# Designing a minibinder against a Holliday junction resolvase

The target is a Holliday junction resolvase, an enzyme that cuts four-way DNA junctions. The sequence used here may be one domain of it.

Target sequence: MMKYSKRKGYLAERKVRMILNKHGWTTVRSGGSLGSADLVCLWRGRCILIQVKSTSKSALYTSRIPKEIQGFPLYVVVDFGYGNIRVFKPGEKATESGGVPLSKFLKTFKTAVNSA

The binder is a small helical protein of 77 residues.

Starting sequence: DDDDDDLDKDLKELEKLVNEDGVNSSIMKYLLKAAKNGDVTPGEGAPSSKKSFLKVLKNFIKRILKRRKKAKKKKKQ

This is the structural model for those sequences.
Amino acid sequence: MMKYSKRKGYLAERKVRMILNKHGWTTVRSGGSLGSADLVCLWRGRCILIQVKSTSKSALYTSRIPKEIQGFPLYVVVDFGYGNIRVFKPGEKATESGGVPLSKFLKTFKTAVNSA
Amino acid sequence: DDDDDDLDKDLKELEKLVNEDGVNSSIMKYLLKAAKNGDVTPGEGAPSSKKSFLKVLKNFIKRILKRRKKAKKKKKQ
């Protein structure tokens, strides 16, 4: 019988992947091989790493999570439930109303690409 | 037939590229392994074939190498 916390984390990761794929990001599960990263995400020559968390609490601390791995940025994506999935930088306090909704983050990423 | 040969050529080229000094990282090697095993979930509108993903990965690695060479050149100047 699968542990409740492990199943909840798996479901949250699956939701996050589905949203990323819908926004054109190709995703690869790390399976624990890449440290703190759960997902490697590729879009139009860009690579970002994502750690997925889920919680029933209104807040999480992210201070022990590295800002990057091997030169690729790492973001913390938290599933607070009820469709509330938000993106935080490592070191931010993750709250239900903080950060950026995942879909908006992905749209904003397209406009930020102009700076290279 | 010819598609299989092209795939093998792309895989060999990628293996060489991931072992370049500027790309020698566990992330890039892991991505190549995932591509070989079919463990890649394509984004909507992205090419879904293994061959197409290997080309995307190749271009991505080449871009990383170009950026790192450019960064080294700035420090040298």

The site centres on target strands bearing Val28, Val40, Leu42 and Cys47. Around them lie a helix with Arg17 and Asn21, and loops with Leu34, Arg44, Gln70 and Phe72. The binder meets this surface with its helices 2 and 3 and the loop between them.

All structures and outcomes here come from a model, so they are plausible predictions that no experiment has checked. Each design is compared with the working design, the best one so far. The changes always belong to the binder.

## The connecting loop and helix 2

What does Thr41→Asp do in the connecting loop?

Prediction: the design outperforms the start in silico and becomes the working design. Thr41 hydrogen bonds to the target's Arg17. Aspartate makes that link a salt bridge while keeping the backbone hydrogen bonds to the target's Asn21 and Thr27. The gain probably comes from giving arginine an oppositely charged partner without disturbing the loop.

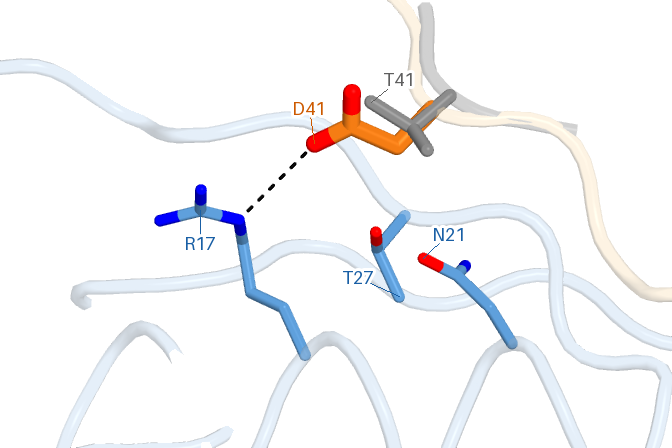
Thr41→Asp beside the target's Arg17, Asn21 and Thr27, with the old side chain gray, the new one orange and target residues blue. Here and below, any dashes link polar atoms that lie close in one sampled model; only those that persist from model to model count as bonds in the text.

How do Ile27→Leu and Tyr30→Val fare together in helix 2?

Prediction: the pair is tolerated, but with no gain it is not kept. Leu27 stays against the target's Leu34 and Phe72, trading Leu49 and Ile69 for Val40. Val30 touches only the target's Leu34, losing the tyrosine's hydrogen bonds to the backbone of Arg29 and Ser30. The binder's Ser26 also loses its bond to the target's Gln70. These contacts may be dispensable, or the changes may offset each other.

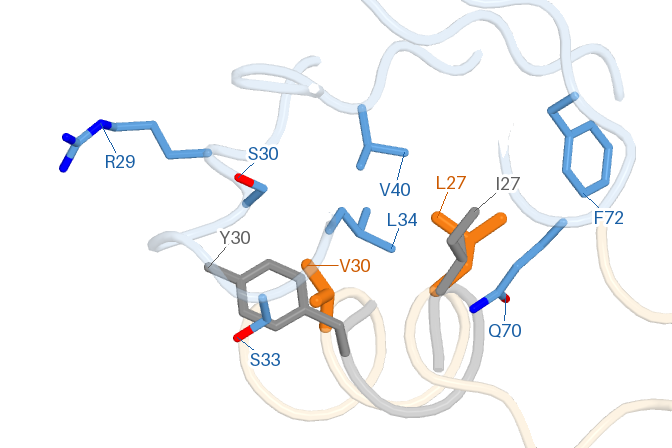
Ile27→Leu and Tyr30→Val with the target's Arg29, Ser30, Leu34, Val40, Gln70 and Phe72.

## Helix 3 and its surroundings

What follows from Arg63→Val in helix 3?

Prediction: the change is damaging and is dropped. Both side chains merely graze the target's Gly45, so the contacts do not explain the result. Valine suits a helix less well than arginine and removes a charge, and either might matter.

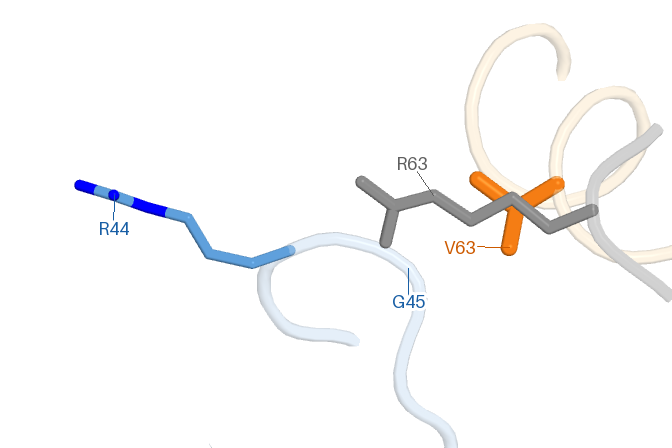
Arg63→Val near the target's Arg44 and Gly45.

What about Phe60→Ala with Ile64→Leu, a turn apart on the same helix?

Prediction: the design is about level with the working design, which stays. Phe60 rests against the target's Leu42, Gly45, Cys47 and Phe72, whereas alanine only brushes the first two. Leu64 meets the target's Phe72 as isoleucine does. The large ring appears unnecessary, at least with leucine nearby.

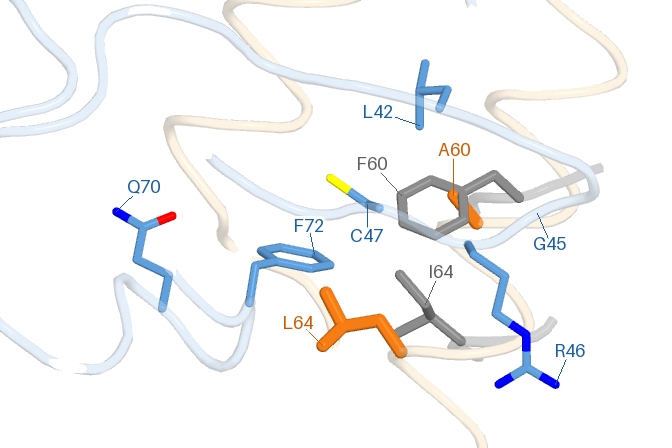
Phe60→Ala and Ile64→Leu facing the target's Leu42, Gly45, Cys47 and Phe72.

How does the binder respond to Asp39→Gly in the loop plus Arg63→Leu?

Prediction: it underperforms in silico, and neither change is kept. Gly39 loses a faint contact with the target's Val28, and Leu63 only skims the target's Arg44 and Gly45. Elsewhere the binder's Phe53 and Val56 gain contacts, while its Ile27, Tyr30 and Val40 lose some. The blame cannot be divided, but leucine favors helices, so valine's poor helix fit may not be the whole story at position 63.

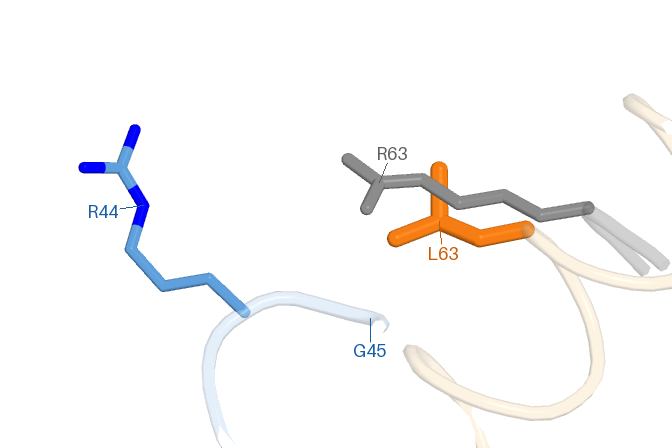
Arg63→Leu near the target's Arg44 and Gly45.

## The nonpolar centre and the loop beside it

What happens with Ile27→Glu and Leu31→Tyr in helix 2?

Prediction: the pair is severely damaging and is discarded. The model can no longer place the binder reliably. In the working design, Ile27 sits among the target's Leu34, Leu49, Ile69 and Phe72, and Leu31 covers its Val28 and Val40. Burying a charge at one position or forcing a ring into the other could each spoil the fit.

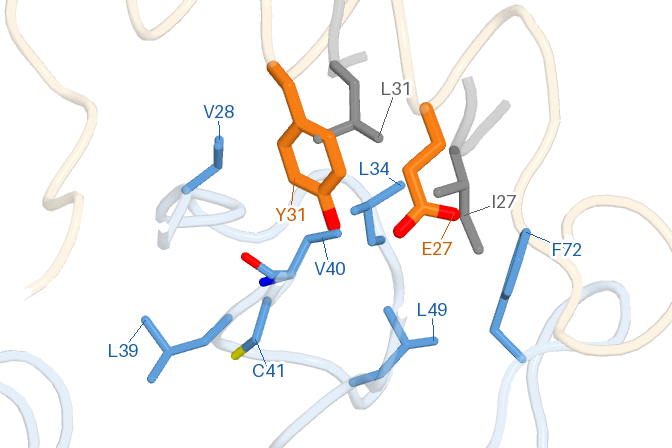
Ile27→Glu and Leu31→Tyr, laid onto the earlier design's pose, with the target's Val28, Leu34, Val40, Leu49 and Phe72.

And Tyr30→Asn with Leu31→Phe?

Prediction: this design underperforms and is set aside. Its placement is uncertain, so no new contacts can be trusted. Asparagine is too short to copy the tyrosine's reach along the target's Val28, Arg29 and Ser30. Phenylalanine is nonpolar like leucine but may be too bulky over the target's Val28 and Val40. Either could be responsible.

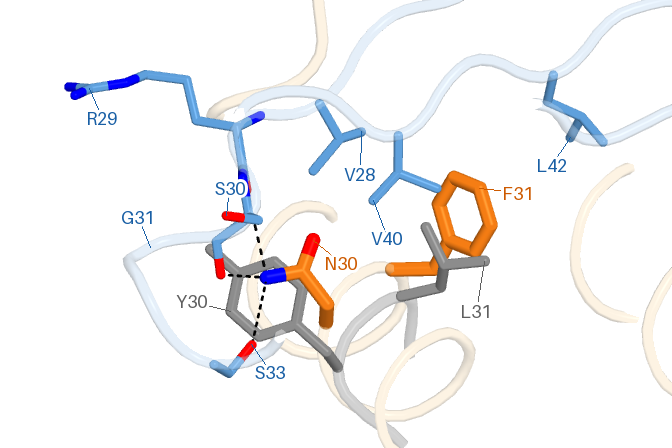
Tyr30→Asn and Leu31→Phe near the target's Val28, Arg29, Ser30 and Val40.

What is the effect of Phe60→Leu alone in helix 3?

Prediction: it is tolerated, leaving the working design as it is. Leucine keeps contact with the target's Cys47 and Phe72 but gives up Leu42 and Gly45, while the binder's Phe53 gains the target's Val28. This supports the idea that position 60 needs no aromatic ring.

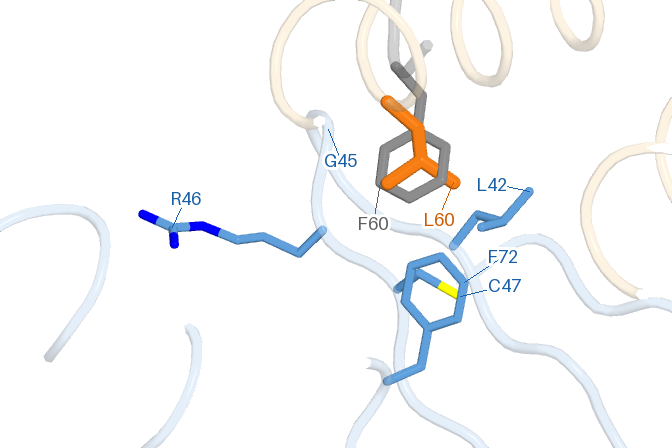
Phe60→Leu beside the target's Leu42, Gly45, Cys47 and Phe72.

What does Gly43→Pro do in the connecting loop?

Prediction: the change is advantageous and is carried forward. Glycine offers a backbone hydrogen bond to the target's Thr26. Proline loses that bond but lays its ring against the target's Gly24, Trp25 and Thr26, and the binder's Phe53 gains the target's Val28. The added contact and a stiffer loop probably outweigh the lost bond.

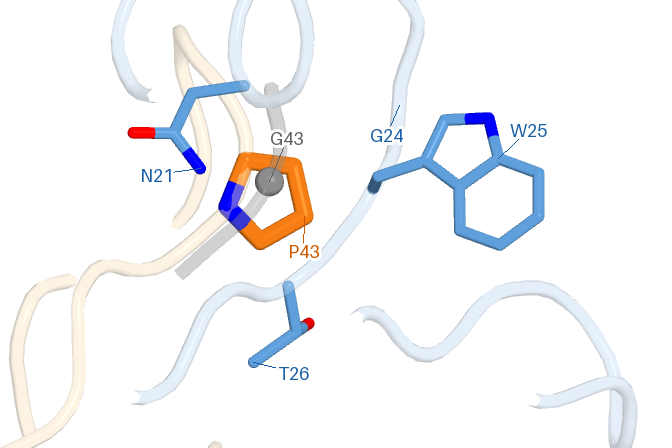
Gly43→Pro next to the target's Gly24, Trp25 and Thr26.

## The helix faces and their edges

How does Ile27→Leu in helix 2 fare with Asn59→Glu in helix 3?

Prediction: the design outperforms in silico, and both changes join the working design. Leu27 again contacts the target's Leu34, Val40 and Phe72, keeping its backbone bond to Gln70. Asn59 has no lasting contact, whereas glutamate lies against the target's Arg44, plausibly helped by opposite charges, though no salt bridge appears. The binder's Arg63 gains the target's Arg46, and its Tyr30 loses the target's Val28 and Leu34. Neither change can take sole credit.

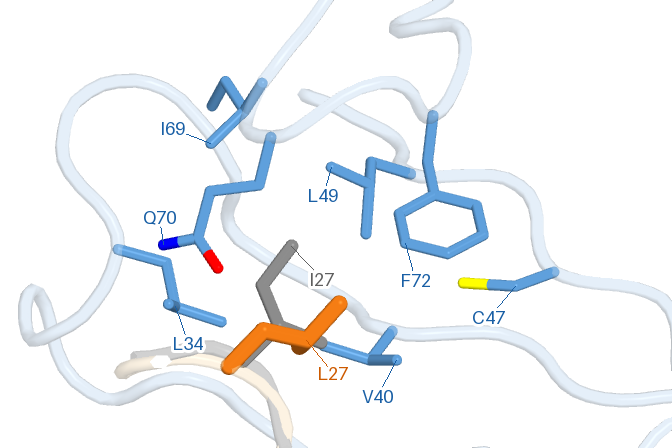
Ile27→Leu among the target's Leu34, Val40, Leu49, Gln70 and Phe72.

What comes of Leu31→Tyr paired with Glu59→Gln?

Prediction: it underperforms by a wide margin and is rejected. With no dependable placement, neither Leu31's seat on the target's Val28 and Val40 nor Glu59's contact with its Arg44 has a clear replacement. Tyr31 is common to both severe losses so far, which makes it the likelier cause, though it is not tested alone.

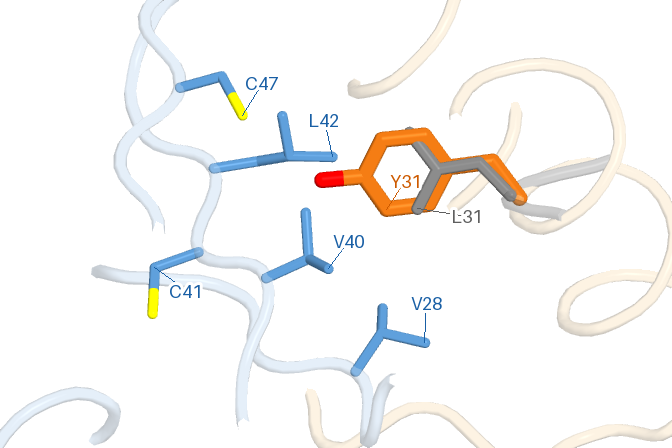
Leu31→Tyr near the target's Val28, Val40 and Leu42.

What about Ser26→Gly at the start of helix 2?

Prediction: the change is neutral and is not adopted. Serine hydrogen bonds to the target's Gln70, which glycine hardly reaches. That bond seems to add little, perhaps because water competes for it at the edge of the interface.

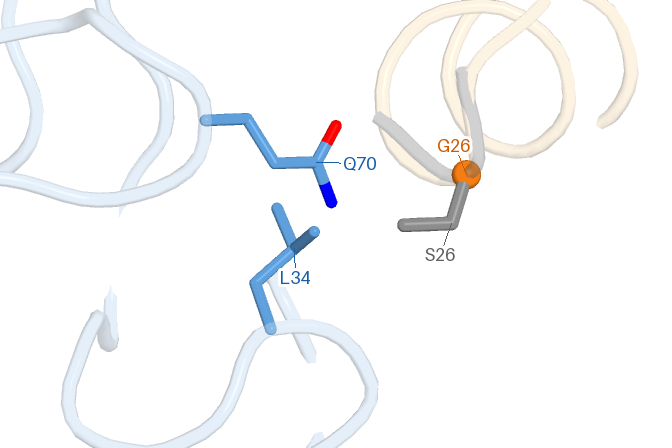
Ser26→Gly near the target's Leu34 and Gln70.

What does Leu31→Ile, a change of shape at equal size, bring?

Prediction: it is damaging, so leucine stays. Isoleucine still meets the target's Val40 but loses Val28. It branches closer to the backbone and apparently cannot span both valines. Along with the aromatic variants, this suggests that position 31 depends on shape as well as nonpolar character.

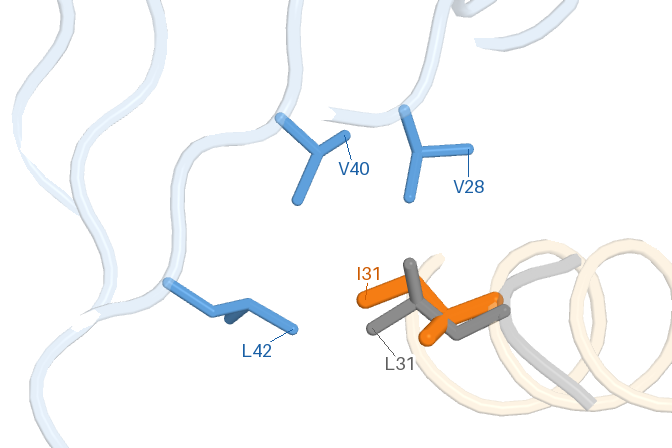
Leu31→Ile facing the target's Val28, Val40 and Leu42.

How do Glu59→Gln and Phe60→Leu do together in helix 3?

Prediction: they are tolerated, and the working design is unchanged. Gln59 only grazes the target's Arg44 and Gly45. Leu60 again keeps the target's Cys47 and Phe72, and the binder's Met28 gains contact with that Phe72. The charge at position 59 therefore looks optional, which strengthens the case against Tyr31 in the earlier pairing.

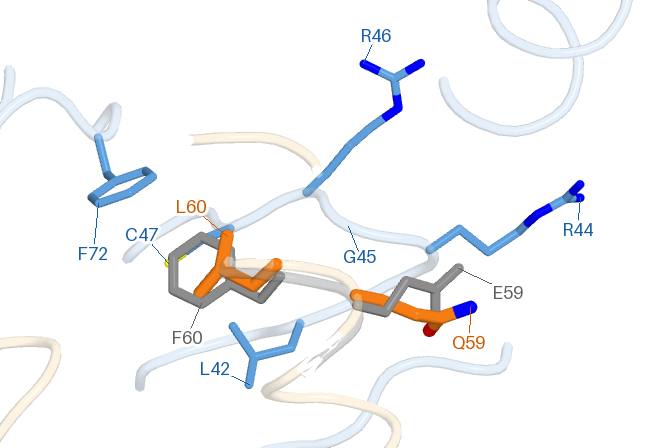
Glu59→Gln and Phe60→Leu with the target's Leu42, Arg44, Gly45, Cys47 and Phe72.

What follows from Ser26→Thr in helix 2 and Val56→Ser in helix 3?

Prediction: the combination is damaging and is left behind. The binder's new Thr26 bonds to the target's Gln70 through the backbone, replacing serine's side-chain bond. Ser56 still touches the target's Leu42, as valine does, and adds a hydrogen bond to the target's Thr26. A polar group against leucine may cost more than that bond repays, but the threonine could also contribute.

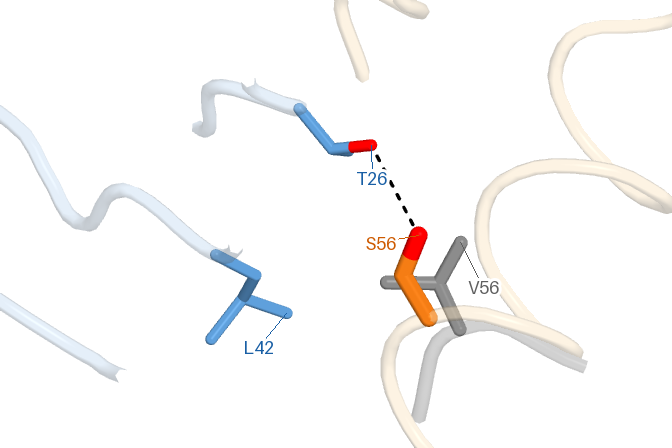
Val56→Ser beside the target's Thr26 and Leu42.

What happens with Ser25→Thr, just before helix 2, together with Tyr30→Val?

Prediction: the pair is advantageous and is carried forward. Thr25 keeps serine's hydrogen bond to the target's Gln70 and also nestles against that residue. Val30 gives up the tyrosine's bonds to the backbone of the target's Arg29 and Ser30, leaving only light contacts. Meanwhile the binder's Leu31 gains the target's Leu42, and its Ala34 gains the target's Val28. The smaller side chain may let the helix settle closer, though the two effects are not separated.

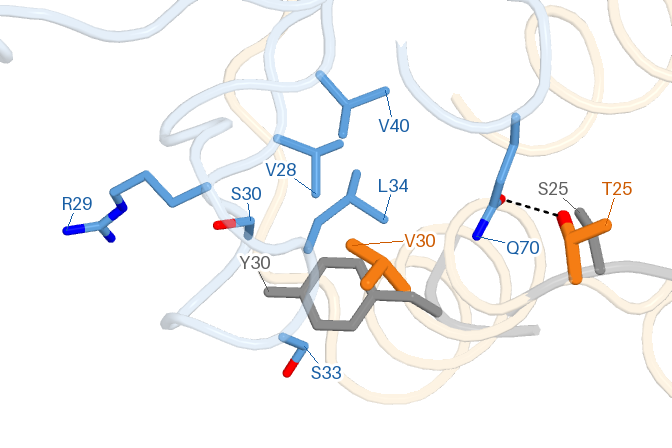
Ser25→Thr and Tyr30→Val with the target's Val28, Arg29, Ser30, Val40 and Gln70.

## The whole interface

This design is the best overall. It far outperforms the start in silico, with a confidently modelled interface, and carries Ser25→Thr, Ile27→Leu, Tyr30→Val, Thr41→Asp, Gly43→Pro and Asn59→Glu.

Final sequence: DDDDDDLDKDLKELEKLVNEDGVNTSLMKVLLKAAKNGDVDPPEGAPSSKKSFLKVLKEFIKRILKRRKKAKKKKKQ

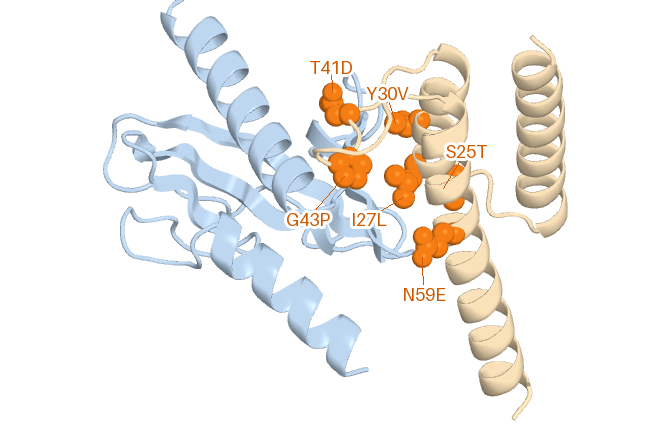
The whole final complex, with the target pale blue, the binder pale orange and the side chains that differ from the start as orange spheres.

The predictions favor a well-fitted nonpolar centre. Binder position 31 prefers leucine over the target's Val28, Val40 and Leu42, and position 27 suits leucine or isoleucine against the target's Leu34 and Phe72. In helix 3, Val56 seems best left nonpolar against the target's Leu42, while position 60 accepts a smaller nonpolar side chain.

In the connecting loop, they favor aspartate at 41 to pair with the target's Arg17, and proline at 43 against its Gly24, Trp25 and Thr26. Thr25 with a small Val30, and Glu59 with Leu27, are favored as pairs. The hydrogen bonds of the binder's Ser26 and Tyr30 appear expendable.

They argue against isoleucine at 31 and against replacing the binder's Arg63 with valine. On evidence from paired changes only, they also discourage aromatic rings at 31, a charge at 27, serine at 56 and leucine at 63.